The target is a TrmH family tRNA/rRNA methyltransferase from Mucispirillum.

Target sequence: MIISGRNPVIEAKKSGKAKKIIVRQGASIHFDNINIPFEVLGRRAFEEKYGTETQGVVCVVDDFEYTELKDILKKSSRIEGVVFLDKIQDPHNFGAVIRACHCFGIRYIIVPRHDQAKVSPAVYKASAGSLFYTEICEVVNLGQAIDEFKSKGFAIAAADIYGDINLKSTSSIVKYPLGVIIGSEGRGIRESILERADYKLKISMASDIDSLNASMSCAVILYQLFSR

Starting binder, a 77-residue minibinder: MTREEKEKKAVEKIKDALFQVFGPDDFGVSSDEELDAYLDDVLKDPKSIRFHPDGEVTSEIAKKNGVKVRIHLNLDD

In silico complex, binder last:
């Protein structure tokens, strides 16, 4: 897989996942302690092969490997938080959610196999490379996966516009370990999934500035629930 | 352009590409002046630069840590 952009390539190298780095001659990028294969291409050769929307840098990584649900559940006693996504189809939103998760210490993300954005170079770029520190699990049945985490002692929170718990008041209410369900923009969380939540959280907002996309909602919720 | 002129141009373009990314320490020398001289010495070897059709050149140079750095550029760029 070819990953492009300064931040994704820097994070690929920092995480030990970069196999080769390729830079365009004249690109403003510097790498300390290069210990992997490195190539410099002239502008014409680079742009012909990788295009112009790269900030002059790409790297080779192994294809992304999804984590199996059973492997996450085996280590669940060491996990304080997990995020469940209910059908995030836009790669930019998916990457932004991954970035928010990483910022707040959430390593594990559970996604449905269908109607969900797949991991791709666009998702690495949108996450600013946070995906290198993230384990993503695909499941056929998201509700069943949530039930398995509940059986391991996880409480479940969800964003719900009709929720009976104000997000600001959660600091002493929610129990950990905690799973958080993030829904798609426009459609939110499916009813059958929302019914599995122990906490239905609302974000109170003023009407003129209160439209949040999925990634912004994710960041606000994770900040309240996991920030220190 | 003569073979000698192509070689001289290739050496200069390869050095420019390396100076943008690497410093003296990457090649076990102490200054930019020492790196310039070191690269001139390495690139004098006829095997260090490969010429291809349409003005393409390739070179491969080892850093002090043994990592290979590959250069691929066009003399007309």
């Amino acid at each position: 897989m070819i990953i492009s952009g300064r931040n994704p390539v820097i994070e690929a190298k920092k995480s030990g996942k970069a196999k080769k780095i390729i830079v365009r001659q004249g690109a403003s990028i510097h790498f300390d302690n290069i210990n992997i294969p490195f190539e410099v291409l002239g502008r014409r050769a680079f742009e012909e092969k990788y295009g112009t929307e790269t900030q002059g840098v790409v790297c080779v990584v192994d294809d992304f490997e999804y984590t199996e649900l059973k492997d996450i559940l085996k280590k669940s006693s060491r996990i304080e938080g997990v995020v469940f996504l209910d059908k995030i189809q836009d790669p930019h939103n998916f990457g932004a959610v991954i970035r928010a998760c990483h910022c707040f210490g959430i390593r594990y993300i559970i996604v449905p196999r269908h109607d969900q954005a797949k991991v791709s170079p666009a998702v690495y770029k949108a996450s600013a490379g946070s995906l290198f520190y993230t384990e993503i699990c695909e499941v056929v049945n998201l509700g069943q996966a949530i039930d398995e985490f509940k059986s391991k002692g996880f409480a479940i929170a969800a964003a719900d516009i009709y929720g009976d718990i104000n997000l600001k008041s959660t600091s002493s209410i929610v129990k950990y370990p905690l799973g958080v369900i993030i829904g798609s923009e426009g459609r939110g969380i499916r009813e059958s999934i929302l019914e599995r939540a122990d906490y239905k959280l609302k974000i109170s907002m003023a009407s003129d500035i209160d439209s949040l996309n999925a990634s912004m909602s994710c960041a606000v919720i994770l900040y309240q629930l996991f920030s220190r | 352009m003569t073979r000698e002129e192509k070689e001289k141009k290739a050496v200069e373009k390869i050095k420019d590409a390396l100076f943008q990314v690497f410093g003296p320490d990457d090649f076990g020398v102490s200054s930019d002046e020492e790196l310039d001289a070191y690269l001139d010495d390495v690139l004098k070897d006829p095997k260090s630069i490969r010429f291809h059709p349409d003005g393409e050149v390739t070179s491969e140079i080892a850093k002090k840590n043994g990592v290979k750095v590959r250069i691929h550029l066009n003399l007309d760029d």

Every complex described here is a computer model, and every binding outcome is a prediction drawn from those models, not a measurement.

## Trial 1: D77Q

The binder's last residue, D77, lies against the target's R44 and forms a salt bridge with it. With D77Q, predicted affinity falls. The variant has no reliable modeled pose, but a likely cost is the charge: glutamine can hydrogen-bond to arginine but cannot form a salt bridge.

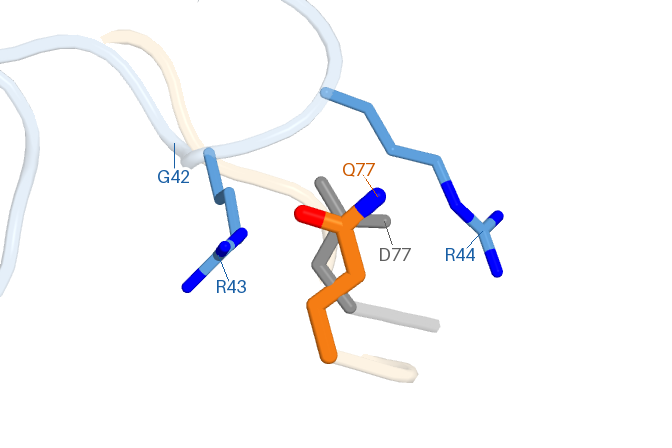
D77Q near target G42, R43 and R44, with the old side chain in gray, the new one in orange and target residues in blue. Dashes in these pictures mark polar contacts in a single prediction; the description keeps to bonds found in a majority of the models.

## Trial 2: D77L

D77L puts a hydrophobic side chain in place of the same salt-bridging aspartate. This variant is also predicted to bind worse, and its placement is uncertain. Polar and nonpolar replacements both lose ground, which suggests that the negative charge is what suits the target's R44.

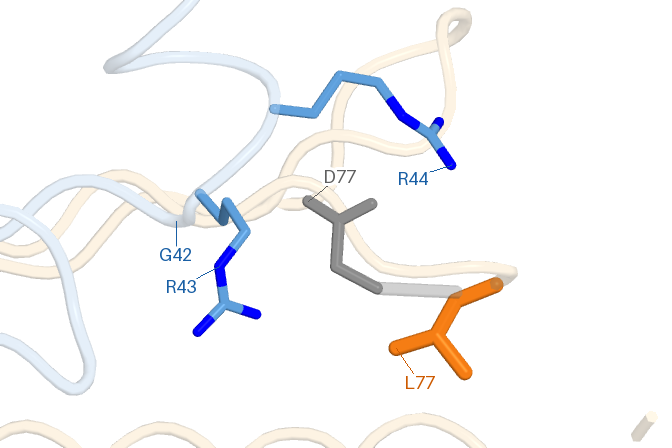
D77L overlaid on the parent's pose, near target G42, R43 and R44.

## Trial 3: F22L and R70Y

F22, in a binder loop, packs against the target's I34 and F38. R70, in the binder's third strand, makes backbone hydrogen bonds with target F38 and V40 and a salt bridge with E39. With F22L and R70Y together, predicted affinity rises, and this design becomes the parent.

L22 keeps the contact with F38. Y70 preserves the backbone pairing and gives up the salt bridge, packing against both E39 and L41. Elsewhere, binder V21 gains a backbone hydrogen bond with target F31, and binder D26 bonds to the backbone of N33 and I34, while binder N65 loses its bond to I34. Broader packing by the ring or a better-seated loop could explain the gain, so neither mutation can take the credit alone.

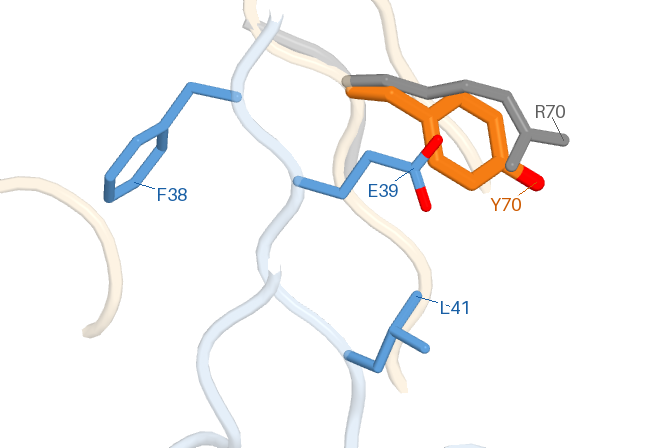
R70Y with target F38, E39 and L41.

## Trial 4: E56M and V69T

In the parent, E56 of the second strand forms a salt bridge with target R44, and V69 of the third strand packs on target F38. The variant carrying E56M and V69T is expected to be a weaker binder. Its pose is unresolved. One mutation removes a charge partner for R44 and the other puts a hydroxyl beside an aromatic ring, and either could be responsible.

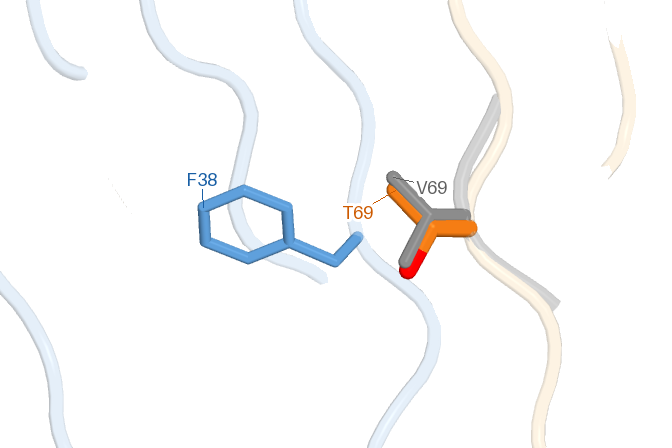
V69T beside target F38.

## Trial 5: A17L

A17, in the binder's first helix, only grazes the target's Q25 and V40. Predicted affinity falls sharply with A17L, and no dependable complex emerges. Light contact need not mean spare room: leucine may crowd the target or disturb the packing of the binder's own helix.

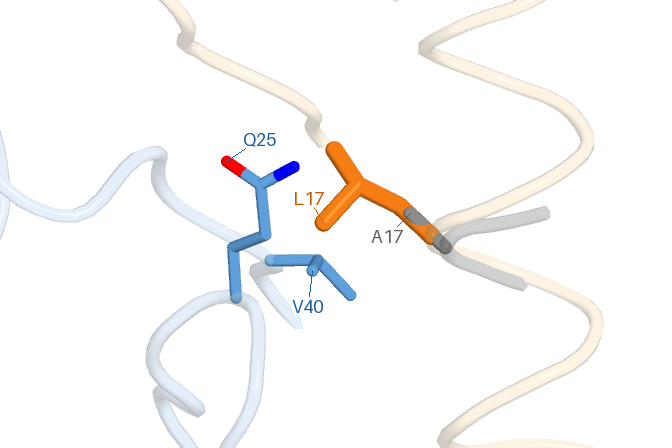
A17L near target Q25 and V40.

## Trial 6: L22P

The binder's loop residue L22 rests on target F38. The L22P variant is predicted to bind much worse, with no trustworthy placement. Proline has a shorter hydrophobic reach, lacks a backbone NH and restricts the chain, so it may distort the loop next to V21 and its bond with target F31.

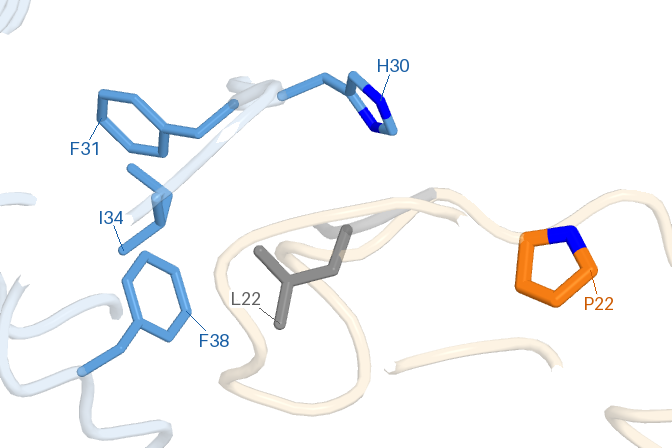
L22P overlaid on the parent's pose, near target H30, F31, I34 and F38.

## Trial 7: L73M

L73, in the binder's third strand, packs against target Q25. Exchanging it for methionine brings a large drop in predicted affinity and leaves the binding mode uncertain. The known contact does not explain so large an effect from so mild a mutation, though leucine's branched shape may help hold the strand in place.

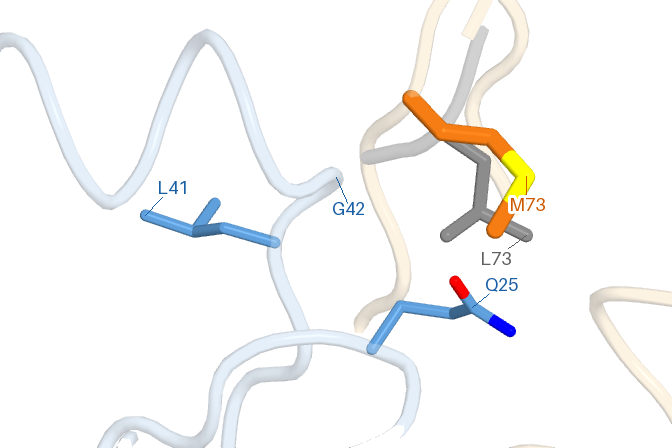
L73M near target Q25, L41 and G42.

## Trial 8: Y70N

Binder Y70 pairs through its backbone with target F38 and V40, while its ring lies on E39 and L41. With Y70N, the design is expected to be a far weaker binder, and the model cannot place it with confidence. Asparagine is short and less inclined to form strands than tyrosine or the original arginine, so both packing and pairing may suffer.

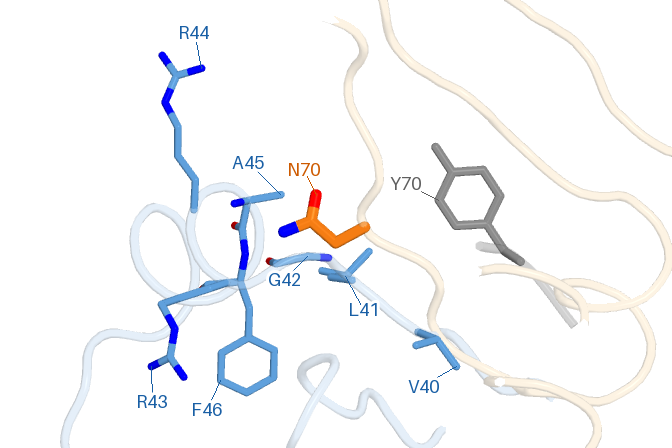
Y70N overlaid on the parent's pose, with target residues V40 through F46.

## Trial 9: V21L and L73T

V21, in the first helix, packs on target F38 and makes a backbone hydrogen bond with F31, while L73 contacts target Q25. Combining V21L with L73T lowers predicted affinity steeply. No convincing pose is available. Leucine could overfill the space beside F38, or threonine could be too small and polar to stand in for L73, but this trial cannot separate the two.

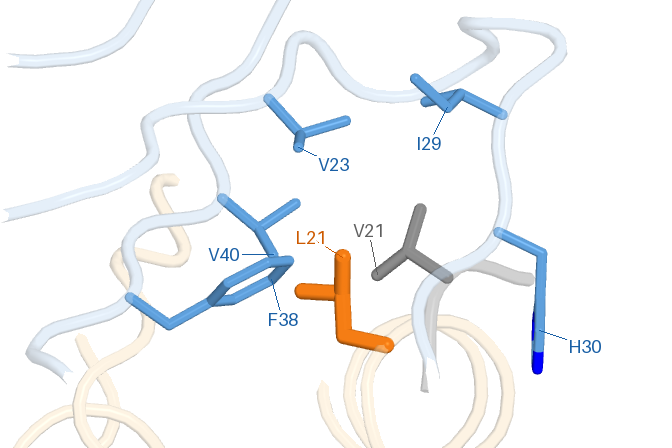
V21L overlaid on the parent's pose, near target V23, I29, H30, F38 and V40.

## Trial 10: V21K

V21K changes only the binder valine that touches target F38 and bonds to the F31 backbone. The result is predicted to bind worse than the parent, and its contacts cannot be assigned reliably. A long, charged side chain is probably a poor match for a hydrophobic spot that compact valine already fills.

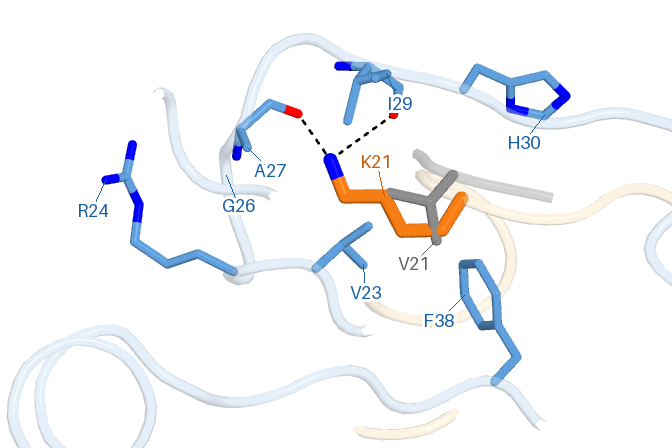
V21K among target V23, I29, H30 and F38.

## Trial 11: H72W

H72 continues the binder's strand pairing, with backbone hydrogen bonds to target V40 and G42, and it packs on L41. H72W is expected to be a much weaker binder. The modeled arrangement is doubtful, but the bulky indole may keep the strands from approaching closely enough to pair.

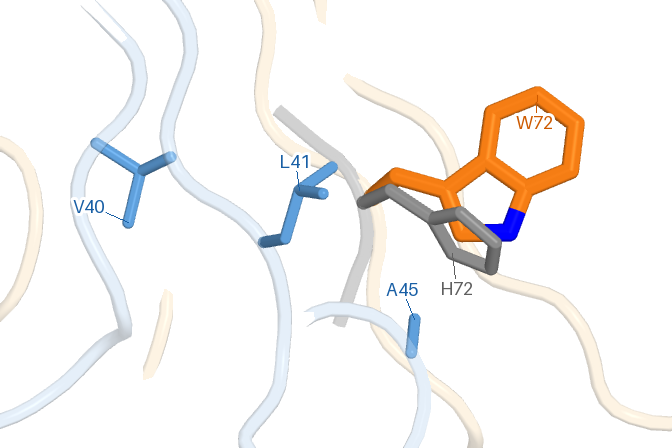
H72W near target V40, L41 and A45.

## Trial 12: G23S

G23, in the binder loop after the first helix, makes only glancing contact with target H30 and F31. G23S is predicted to bind better and is carried forward as the parent. The new serine hydrogen-bonds to target D32. A small hydroxyl group suits that carboxylate, and replacing glycine may also make the loop less floppy.

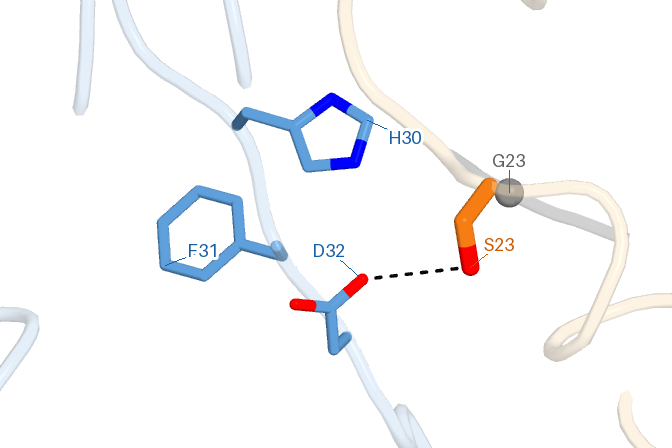
G23S with target H30, F31 and D32.

## Trial 13: L22P and L73F

In the current parent, L22 packs on target I34 and F38, and L73 on target Q25. With L22P and L73F, predicted affinity falls a long way, and the pose becomes unreliable. L22P alone caused a large loss in the previous parent and could account for this one, so little can be concluded about phenylalanine at 73.

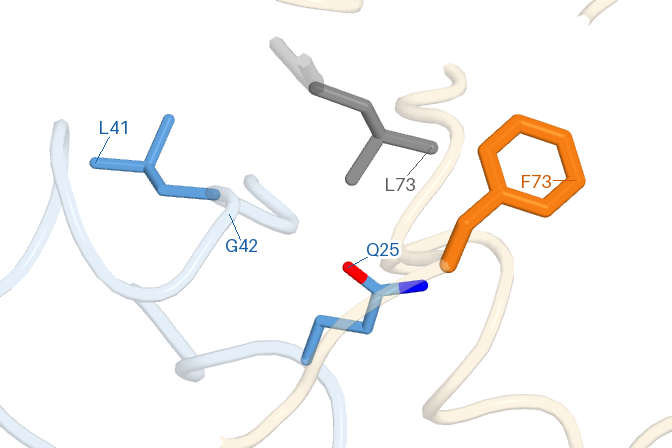
L73F overlaid on the parent's pose, near target Q25, L41 and G42.

## Trial 14: A17W

Binder A17 now packs against target Q25, and A17W puts the largest side chain there. The variant is predicted to bind worse, without a well-defined complex. Both leucine and tryptophan lose to alanine, which suggests limited room. Size cannot be the whole explanation, since the smaller leucine gave the steeper loss, although in a different parent.

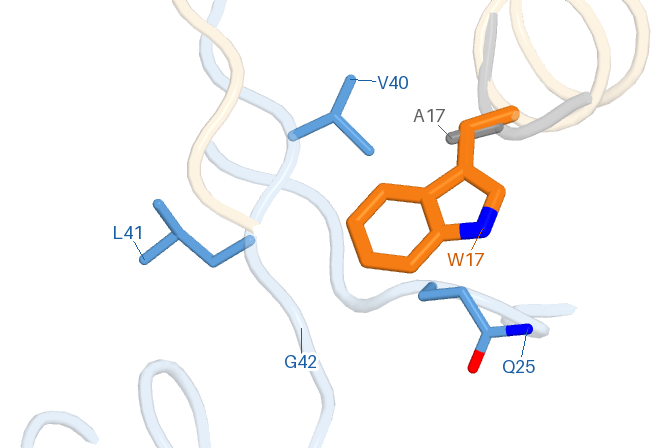
A17W near target Q25, V40, L41 and G42.

## Trial 15: D26V

The binder's loop residue D26 hydrogen-bonds to the backbone of target N33 and I34, and it lies close to the like-charged D32. With D26V, predicted affinity rises greatly, and the variant becomes the parent.

V26 packs on D32 and I34. Binder S23 trades its hydrogen bond to D32 for packing against it, and gains backbone hydrogen bonds with H30 and F31. Removing the repulsion and adding a hydrophobic partner for I34 probably lets the loop settle against the target, outweighing the bonds that aspartate made.

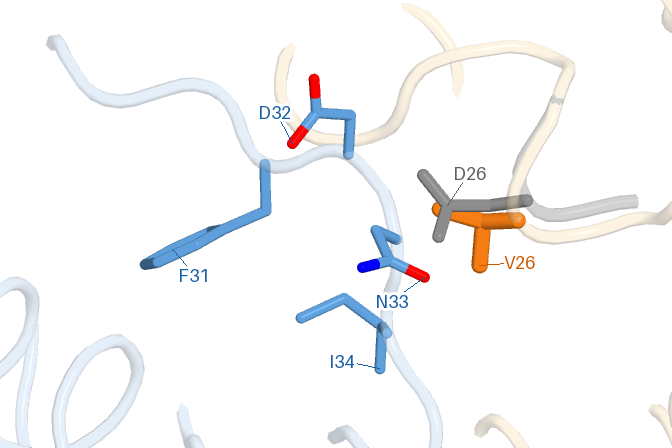
D26V with target F31, D32, N33 and I34.

## Trial 16: I71Y

I71, in the binder's third strand, only brushes target V40. I71Y is expected to bind far more weakly, and no credible pose is found. Such a slight contact does not explain the loss. Tyrosine may be too bulky for a position between the strand-pairing residues Y70 and H72.

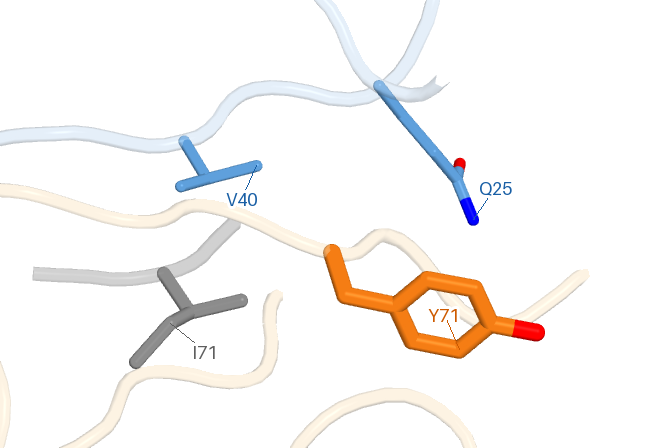
I71Y overlaid on the parent's pose, near target Q25 and V40.

## What the target wants from a binder

The best design is the one from trial 15, carrying F22L, G23S, D26V and R70Y. It is predicted to bind far better than the starting binder, and its interface is modeled with confidence.

Final sequence: MTREEKEKKAVEKIKDALFQVLSPDVFGVSSDEELDAYLDDVLKDPKSIRFHPDGEVTSEIAKKNGVKVYIHLNLDD

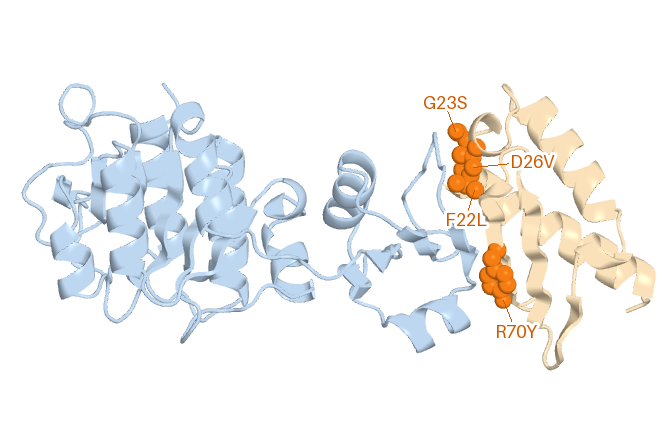
The final complex, with the target in pale blue, the binder in pale orange and the side chains that differ from the start as orange spheres.

The predictions favor a binder strand that pairs with the target's backbone from F38 to G42, here through K68, Y70 and H72. Position 70 suits a large, strand-friendly side chain such as tyrosine, which covers target E39 and L41. Target F38 draws hydrophobic contacts from binder V21, L22 and V69, while V67 lies on target N35 and I36.

Along the target's H30 to I34 loop, the models favor backbone hydrogen bonds from binder positions 20, 21 and 23, a small polar serine at 23, and uncharged valine at 26. Acidic residues appear useful near target R44: D77 outperforms both replacements, although its salt bridge is not among the final modeled contacts.

The predictions argue against aspartate at 26, lysine at 21, proline at 22, asparagine at 70, methionine in place of L73, and added bulk at 17, 71 or 72. The substitutions among these give no reliable pose, so the reasons for avoiding them remain tentative.